The target is a DUF4258 domain-containing protein from Pseudonocardiaceae, or possibly one domain of it. The site is a helical surface and the strands beside it, and the binder is a 126-residue nanobody. Every structure and binding effect described here comes from computation, not measurement.

Target sequence: MYSVVTDSEVVSQLKALPADALRSYDDAVLVLELAPWNGRSYNDEKPDCSMRELVFDNGFGTITYLILEDQREVHVLVVQWLG

Starting nanobody, numbered sequentially along the chain: EVQLQASGGGLVQAGGSLRLSCAASGRTFSRRDMAWFRQAPGKEREFVTAIKWNGSGTSYTDSVKGRFTISRDNAKNTVYLEMNSLKPEDTAVYYCATTPGGSREIPIKEEDYLYWGQGTQVTVSS

Folding the sequences together gives this model.
């Protein structure tokens, strides 16, 4: 399993989510812990890119993250919610 | 969704001991850093101690070092606070809290913690 790492900026972004969106984010964290390579590549021209995106909350939310495979870490870079 | 339940508080004489528990329910407890904060009447909530998700590191505020010990049992989704040599100034509501994921450094500010328990009262009589 991978460790999902957040910083204070990401915590601030998560605190701004409504409760339903935050619950959906928590479900997405399981995907990041178990299978982070299932997110789409951030760069369509580089499908093996370690920077990836995962959608949550029926597509209203996006997690942009970086996979550090050697460390078994997933670093959440930004959480966006458009709802 | 993560829900936290703090328990184990009570009334104790100065010099006594208590063990607090924080039981977590939800999917990702084992991958989250956990902390205890406390709030005395009329004061701001303050950091007490924290432990990393894998147990690899702990942090303590200076006033509790050597007296309090934080530990976790990920099989039971529970964090413990052993409080020894209790003083009247330790009287407070003790809250457990968790981060949204792991962290590189254990955060000590309450704004870095996402989910919070309801707290358990600790009263230390002189």

Each variant is compared with the parent sequence, the best design so far. Substituted residues always belong to the binder, and the residues they touch belong to the target.

Do Arg32 to Asn and Asp112 to Trp compromise predicted binding? Arg32, in CDR1, forms a salt bridge with target Asp26, while Asp112, in CDR3, grazes Ser8 and Val11. Yes, they do, and no reliable pose emerges. Losing the charge pair may matter, but so may the bulky tryptophan.

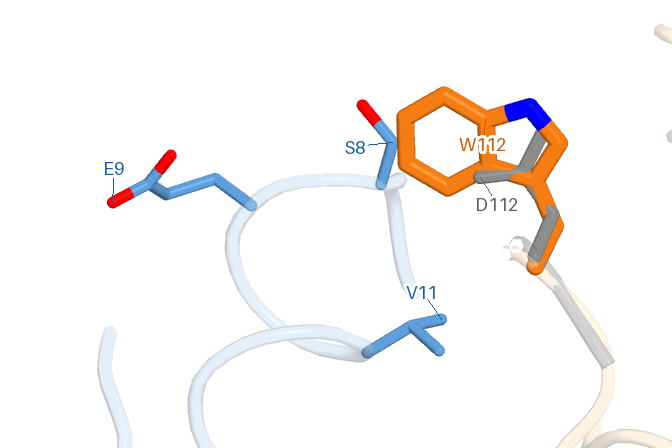
Asp112 to Trp, laid onto the parent's pose near target Ser8, Glu9 and Val11, with the old side chain gray, the new one orange and the target's residues blue. These views use one predicted model apiece and draw its polar contacts as dashes; the description keeps to bonds found in a majority of the models.

Is predicted binding enhanced by Glu110 to Tyr, where the CDR3 glutamate only brushes target Lys15? No, it is essentially unaltered, and the parent stays. Tyrosine makes the same glancing contact, suggesting a peripheral position.

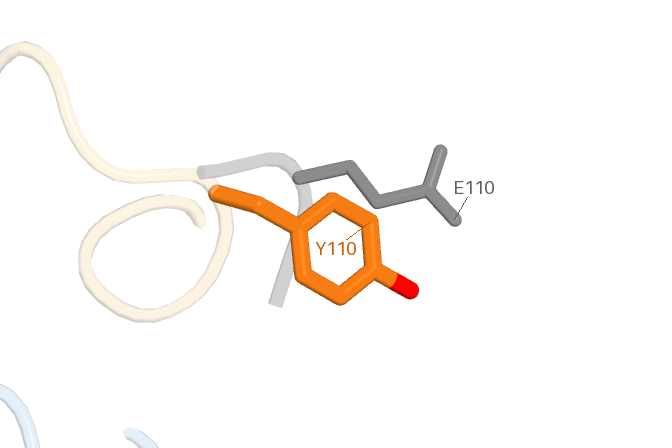
Glu110 to Tyr, with no target residue close enough to draw.

Any predicted penalty from Gly101 to Ile, at a CDR3 glycine that skims target Val4 and Thr6? None; it is a bonus, and the variant becomes the parent. Ile101 packs against Val29 and hydrogen-bonds through its backbone to Thr6, probably filling space that glycine leaves empty. Binder Arg104 gains contact with Val5, and binder Arg31 trades packing on Met1 and Glu33 for a salt bridge with Glu33.

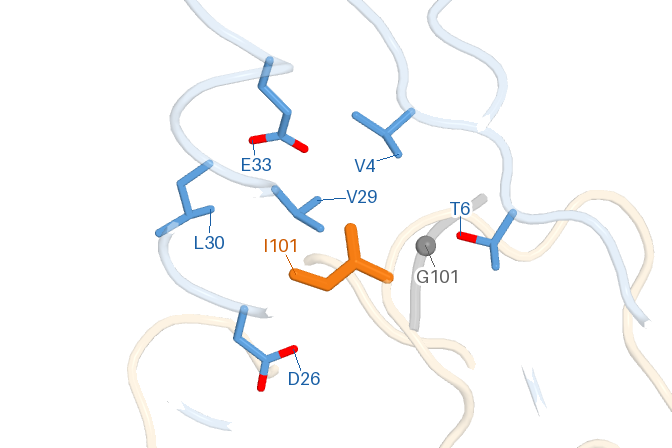
Gly101 to Ile, with target Val4, Thr6, Asp26, Val29, Leu30 and Glu33.

Does Leu114 to Phe compromise modelled binding, given that this CDR3 leucine rests on target Leu14 and Lys15? Yes, severely, leaving no dependable pose. Both side chains are hydrophobic, so the rigid ring may simply be the wrong shape.

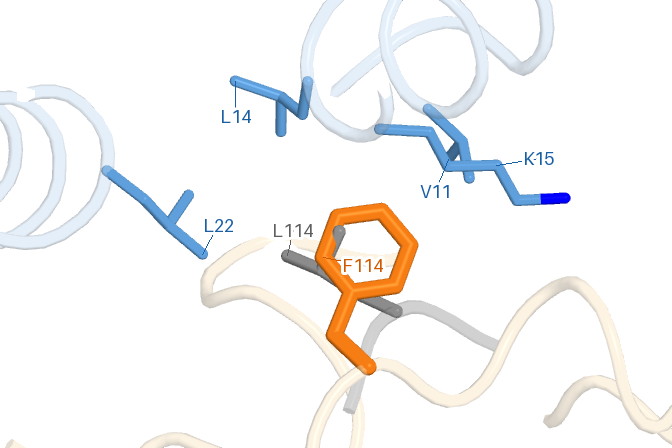
Leu114 to Phe, with target Val11, Leu14, Lys15 and Leu22.

Is predicted binding enhanced by Arg31 to Lys, Ser56 to Gly and Ser103 to Met? Arg31 pairs with target Glu33, while neither Ser56 in CDR2 nor Ser103 in CDR3 makes steady contact. Yes, and all three carry forward. Lys31 keeps the salt bridge and adds packing on Leu30, Met103 lies against Thr6 and Val11, and Gly56 touches nothing steadily. Binder Leu114 also regains contact with Leu22. The extra packing plausibly helps, though no single substitution can be credited.

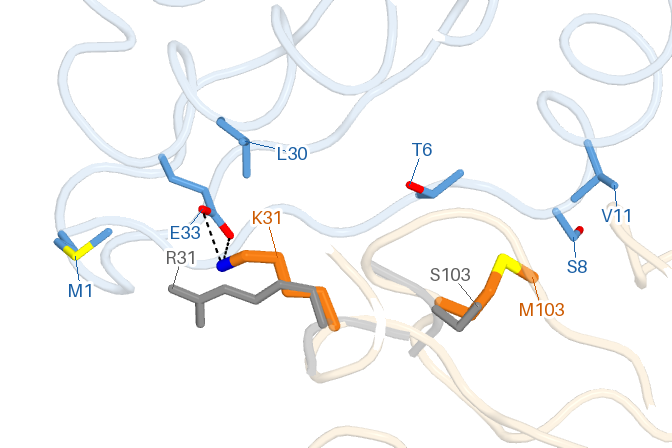
Arg31 to Lys and Ser103 to Met, with target Met1, Thr6, Ser8, Val11, Leu30 and Glu33.

Any predicted penalty from Lys31 to Arg with Ile101 to Pro? Lys31 contacts target Leu30 and Glu33, and Ile101 contacts Thr6, Asp26 and Val29. Yes, a large one. Arg31 shifts to Ser3, and Pro101 keeps the backbone bond to Thr6 but loses its packing. Since an earlier parent tolerates Arg31, proline is the likelier cause.

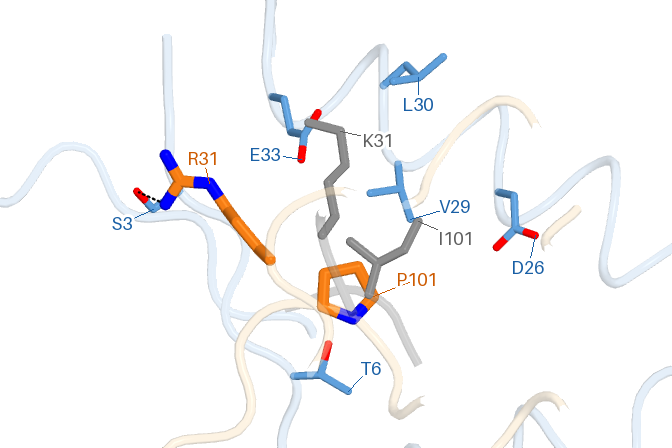
Ile101 to Pro and Lys31 to Arg, with target Ser3, Thr6, Asp26, Val29, Leu30 and Glu33.

Does Met103 to Trp, replacing a side chain that lies on target Thr6 and Val11, compromise predicted binding? Yes, it does. Trp103 instead packs on Ser3 and makes a backbone hydrogen bond with Val4, while binder Arg104 loses Val5 and binder Leu114 loses Leu22. The large ring seems to displace the loop.

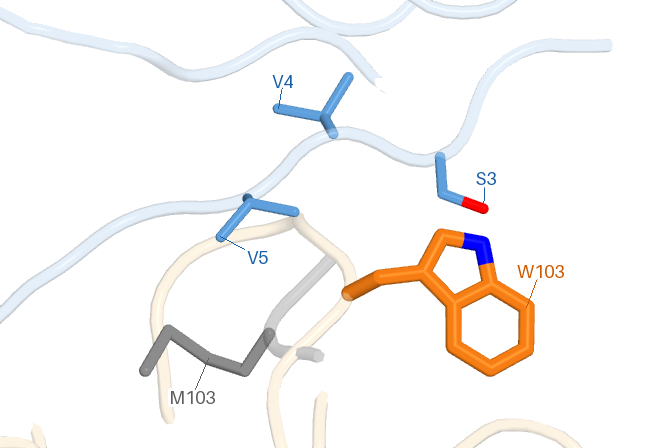
Met103 to Trp, with the old binder laid onto the new pose beside target Ser3, Val4 and Val5.

Is modelled binding enhanced by Arg32 to Thr with Leu114 to Val? Arg32 pairs with target Asp26, and Leu114 nestles against Leu14, Lys15 and Leu22. No, it is greatly diminished, with no trustworthy pose. Threonine lacks the charge and valine the reach, and either could be responsible.

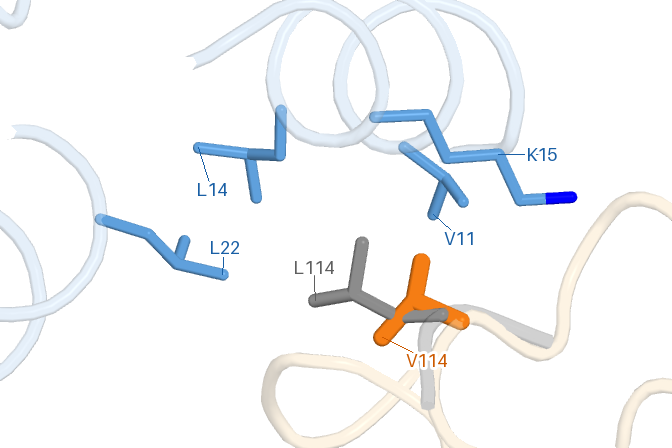
Leu114 to Val, with target Val11, Leu14, Lys15 and Leu22.

Any predicted penalty from Leu114 to Ala alone, at that same patch of target Leu14, Lys15 and Leu22? Yes, a heavy one, and the pose is uncertain. With a smaller and a larger side chain each faring badly, the patch appears to need leucine's particular fit.

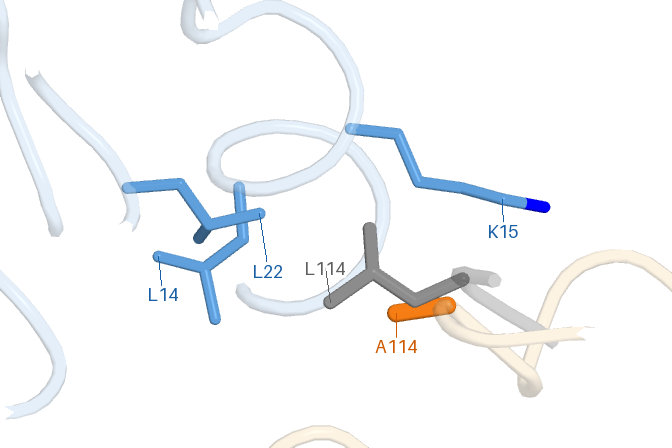
Leu114 to Ala, with target Leu14, Lys15 and Leu22.

Do Pro100 to Tyr and Leu114 to Tyr compromise predicted binding? Pro100, in CDR3, sits on target Val11 and Leu14, next to the patch Leu114 covers. Yes, they do. Tyr100 spreads over Val11, Leu14, Lys15 and Leu22, leaving Tyr114 only Leu22. Binder Arg104 and Asp112 gain salt bridges, but binder Arg27 loses one and binder Tyr115 slips off Leu22. The rings may force a less favorable arrangement.

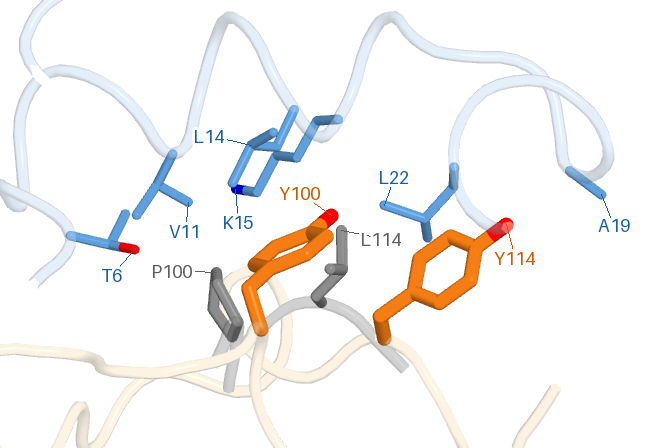
Pro100 to Tyr and Leu114 to Tyr, with target Thr6, Val11, Leu14, Lys15, Ala19 and Leu22.

Is predicted binding enhanced by Arg32 to Thr, Arg104 to Lys and Glu110 to Ile? The original residues respectively pair with target Asp26, pack on Val5 and graze Lys15. No, it falls sharply. Lys104 keeps Val5 and adds a backbone bond with Thr6, and Ile110 still grazes Lys15, but Thr32 has no steady contact. Losing its salt bridge is a plausible cause, even though binder Arg27 takes over Asp26.

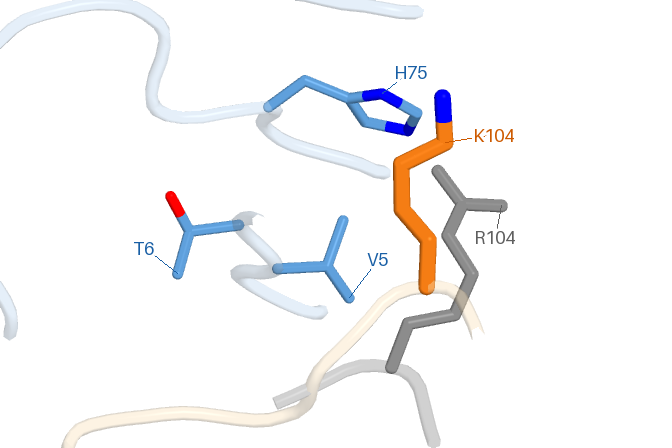
Arg104 to Lys, with target Val5, Thr6 and His75.

Any predicted penalty from Glu105 to Pro with Asp112 to Lys? In CDR3, Glu105 has no steady partner and Asp112 only skims target Ser8 and Val11. None; binding is expected to improve, and both join the parent sequence. Lys112 hydrogen-bonds to the Ser8 backbone and packs on Val11, while binder Arg104 gains a salt bridge with Glu73. Pro105 makes no steady contact but may stiffen the loop. Removing two negative charges could also suit this acidic target.

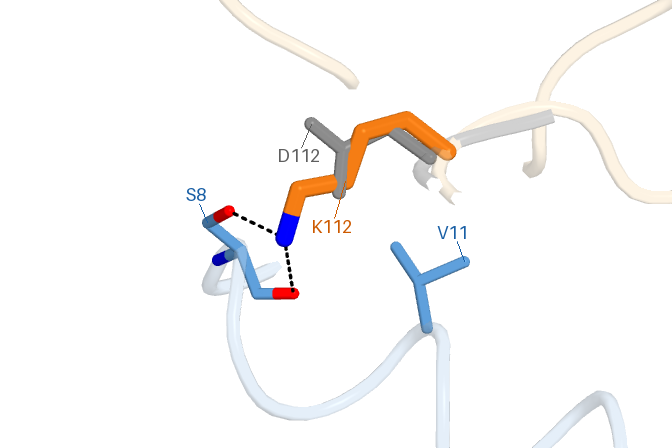
Asp112 to Lys, with target Ser8 and Val11.

Do Gly102 to Lys and Arg104 to Lys compromise modelled binding? Gly102 bonds backbone to backbone with target Thr6, and Arg104 contacts Val5 and Glu73. Yes, badly, and no convincing pose remains. A side chain at 102 may crowd the strand, although the change at 104 could also contribute.

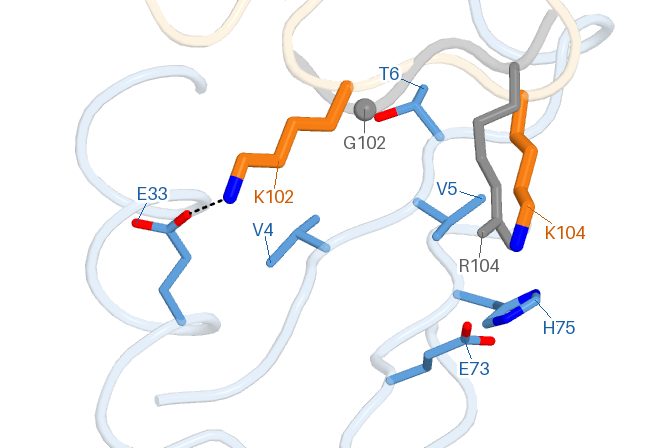
Gly102 to Lys and Arg104 to Lys, with target Val4, Val5, Thr6, Glu33, Glu73 and His75.

Is predicted binding enhanced by Met103 to Val with Leu114 to Trp? Met103 covers target Thr6 and Val11, and Leu114 covers Leu14, Lys15 and Leu22. No, it is much diminished, without a reliable pose. Valine may be too short and tryptophan too large, but their effects cannot be separated.

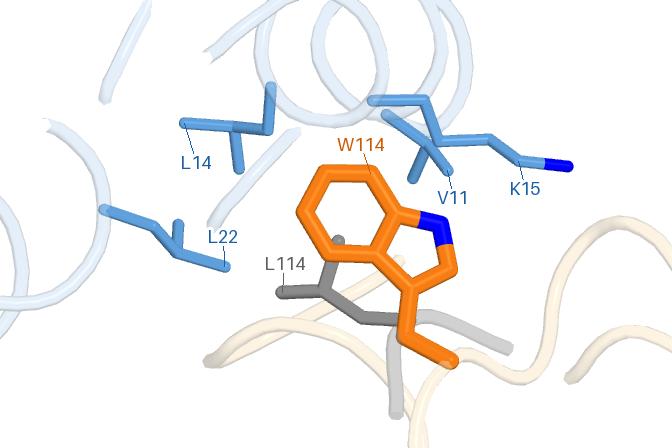
Leu114 to Trp, with target Val11, Leu14, Lys15 and Leu22.

Any predicted penalty from Asp33 to Asn in CDR1, with Ile106 to Leu and Ile108 to Val in CDR3, where none steadily touches the target? None, and no bonus either, so the parent stays. The new residues also lack steady contacts. Binder Met103 loses Thr6 and binder Lys112 loses its bond to Ser8, at no evident cost.

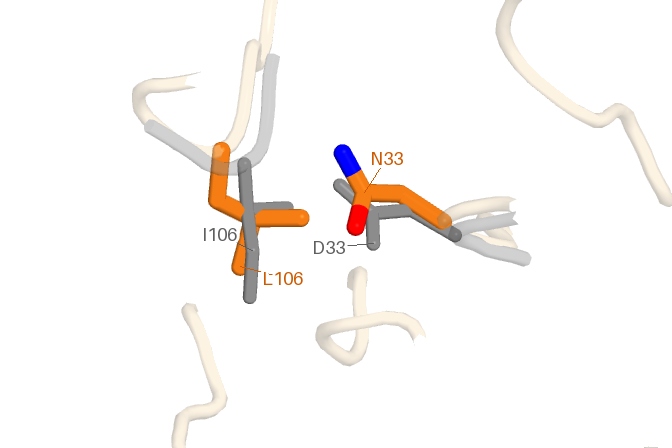
Asp33 to Asn and Ile106 to Leu, with no target residue close enough to draw.

Does Pro100 to Tyr alone compromise predicted binding, with the proline seated on target Val11 and Leu14? Yes, severely, and the pose is uncertain. Compact proline probably fits here and shapes the loop. The milder loss alongside Tyr114, in an earlier parent, may reflect the two rings rearranging together.

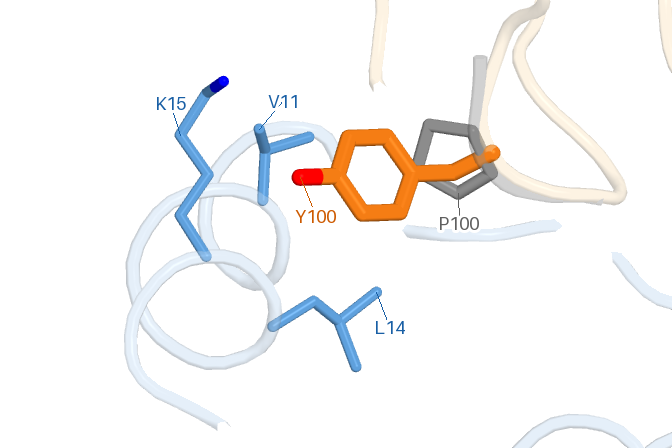
Pro100 to Tyr, with target Val11, Leu14 and Lys15.

Is modelled binding enhanced by Met103 to Ile with Lys112 to Asp? Both original residues pack on target Val11, with Met103 also touching Thr6 and Lys112 bonding to Ser8. No, it drops steeply. Ile103 keeps only Thr6, and Asp112 merely brushes Ser8 and Val11. Uncovering Val11 from both sides is a likely reason.

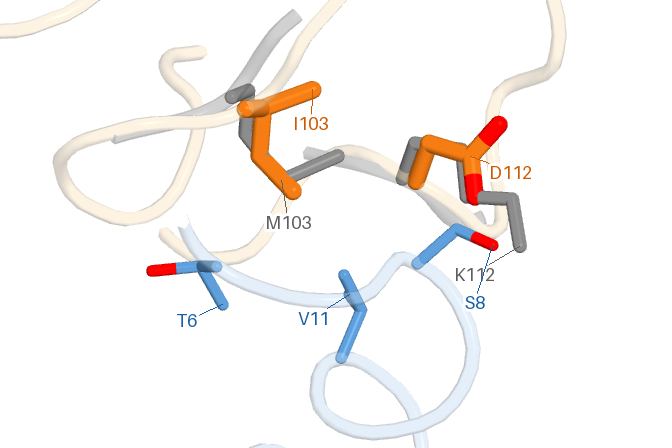
Met103 to Ile and Lys112 to Asp, with target Thr6, Ser8 and Val11.

Any predicted penalty from Arg32 to Leu with Tyr115 to Arg? Arg32 pairs with target Asp26, while Tyr115, in CDR3, hydrogen-bonds to Asp26 and rests on Leu22. Yes, a large one, with no dependable pose. Replacing both partners of Asp26 together probably removes an anchor.

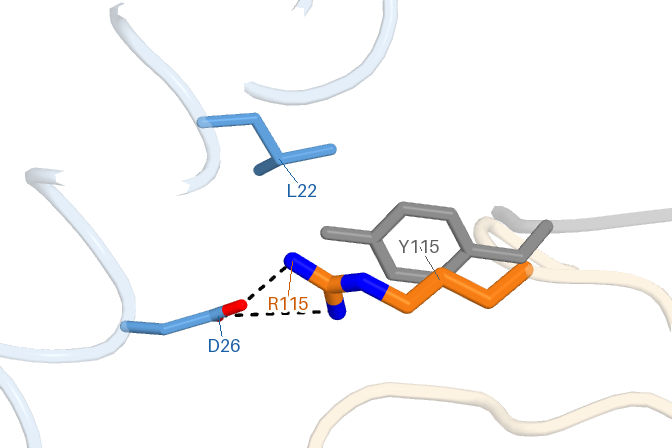
Tyr115 to Arg, with target Leu22 and Asp26.

Do Gly57 to Ser in CDR2 and Ile108 to Val in CDR3, both without steady target contact, compromise predicted binding? They don't; they strengthen it, and both are kept. Neither new residue steadily touches the target, so contacts do not explain the gain.

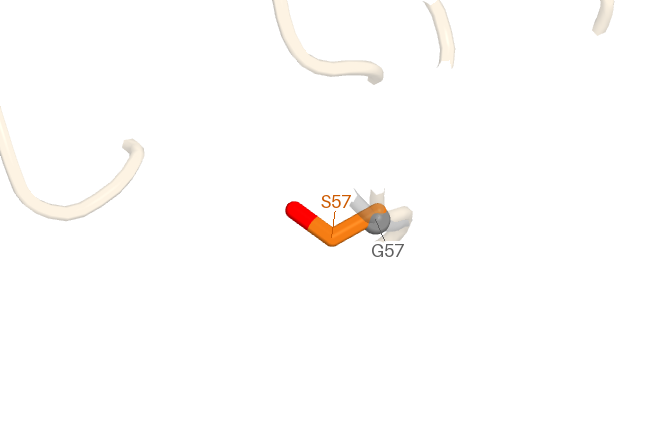
Gly57 to Ser, with no target residue close enough to draw.

That variant is the best overall, with a confidently modelled interface and predicted binding far better than at the start. It carries Lys31, Gly56, Ser57, Ile101, Met103, Pro105, Val108 and Lys112.

Final sequence: EVQLQASGGGLVQAGGSLRLSCAASGRTFSKRDMAWFRQAPGKEREFVTAIKWNGGSTSYTDSVKGRFTISRDNAKNTVYLEMNSLKPEDTAVYYCATTPIGMRPIPVKEEKYLYWGQGTQVTVSS

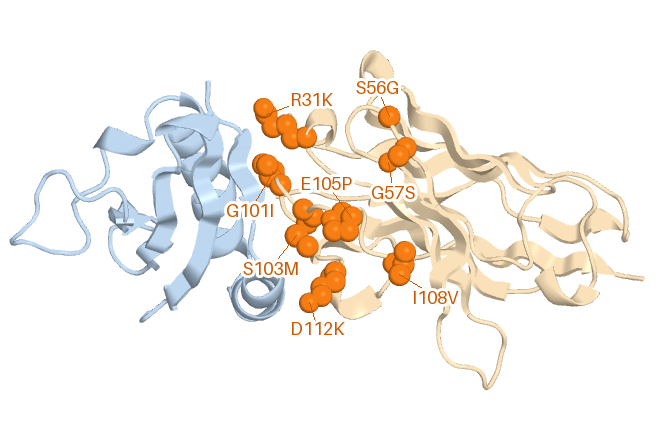
The final complex, with the target pale blue, the binder pale orange and side chains that differ from the start as orange spheres.

The predictions favor a CDR3 that fits the target's hydrophobic surface closely. Binder Leu114 suits target Leu14, Lys15 and Leu22, Pro100 suits Val11 and Leu14, and Ile101 reaches Val29. Long, flexible binder Met103 and Lys112 cover target Val11, while binder Gly102 lies backbone to backbone with target Thr6.

They also favor positive side chains facing the target's acids: binder Arg32 at Asp26, supported by a hydrogen bond from binder Tyr115, binder Lys31 at Glu33 and binder Arg104 at Glu73. The evidence for these comes from combined substitutions, so it is less direct. The changes to avoid are resizing binder Leu114, putting large rings at binder positions 100 or 103 and, more tentatively, removing the charge at 32 or adding a side chain at 102.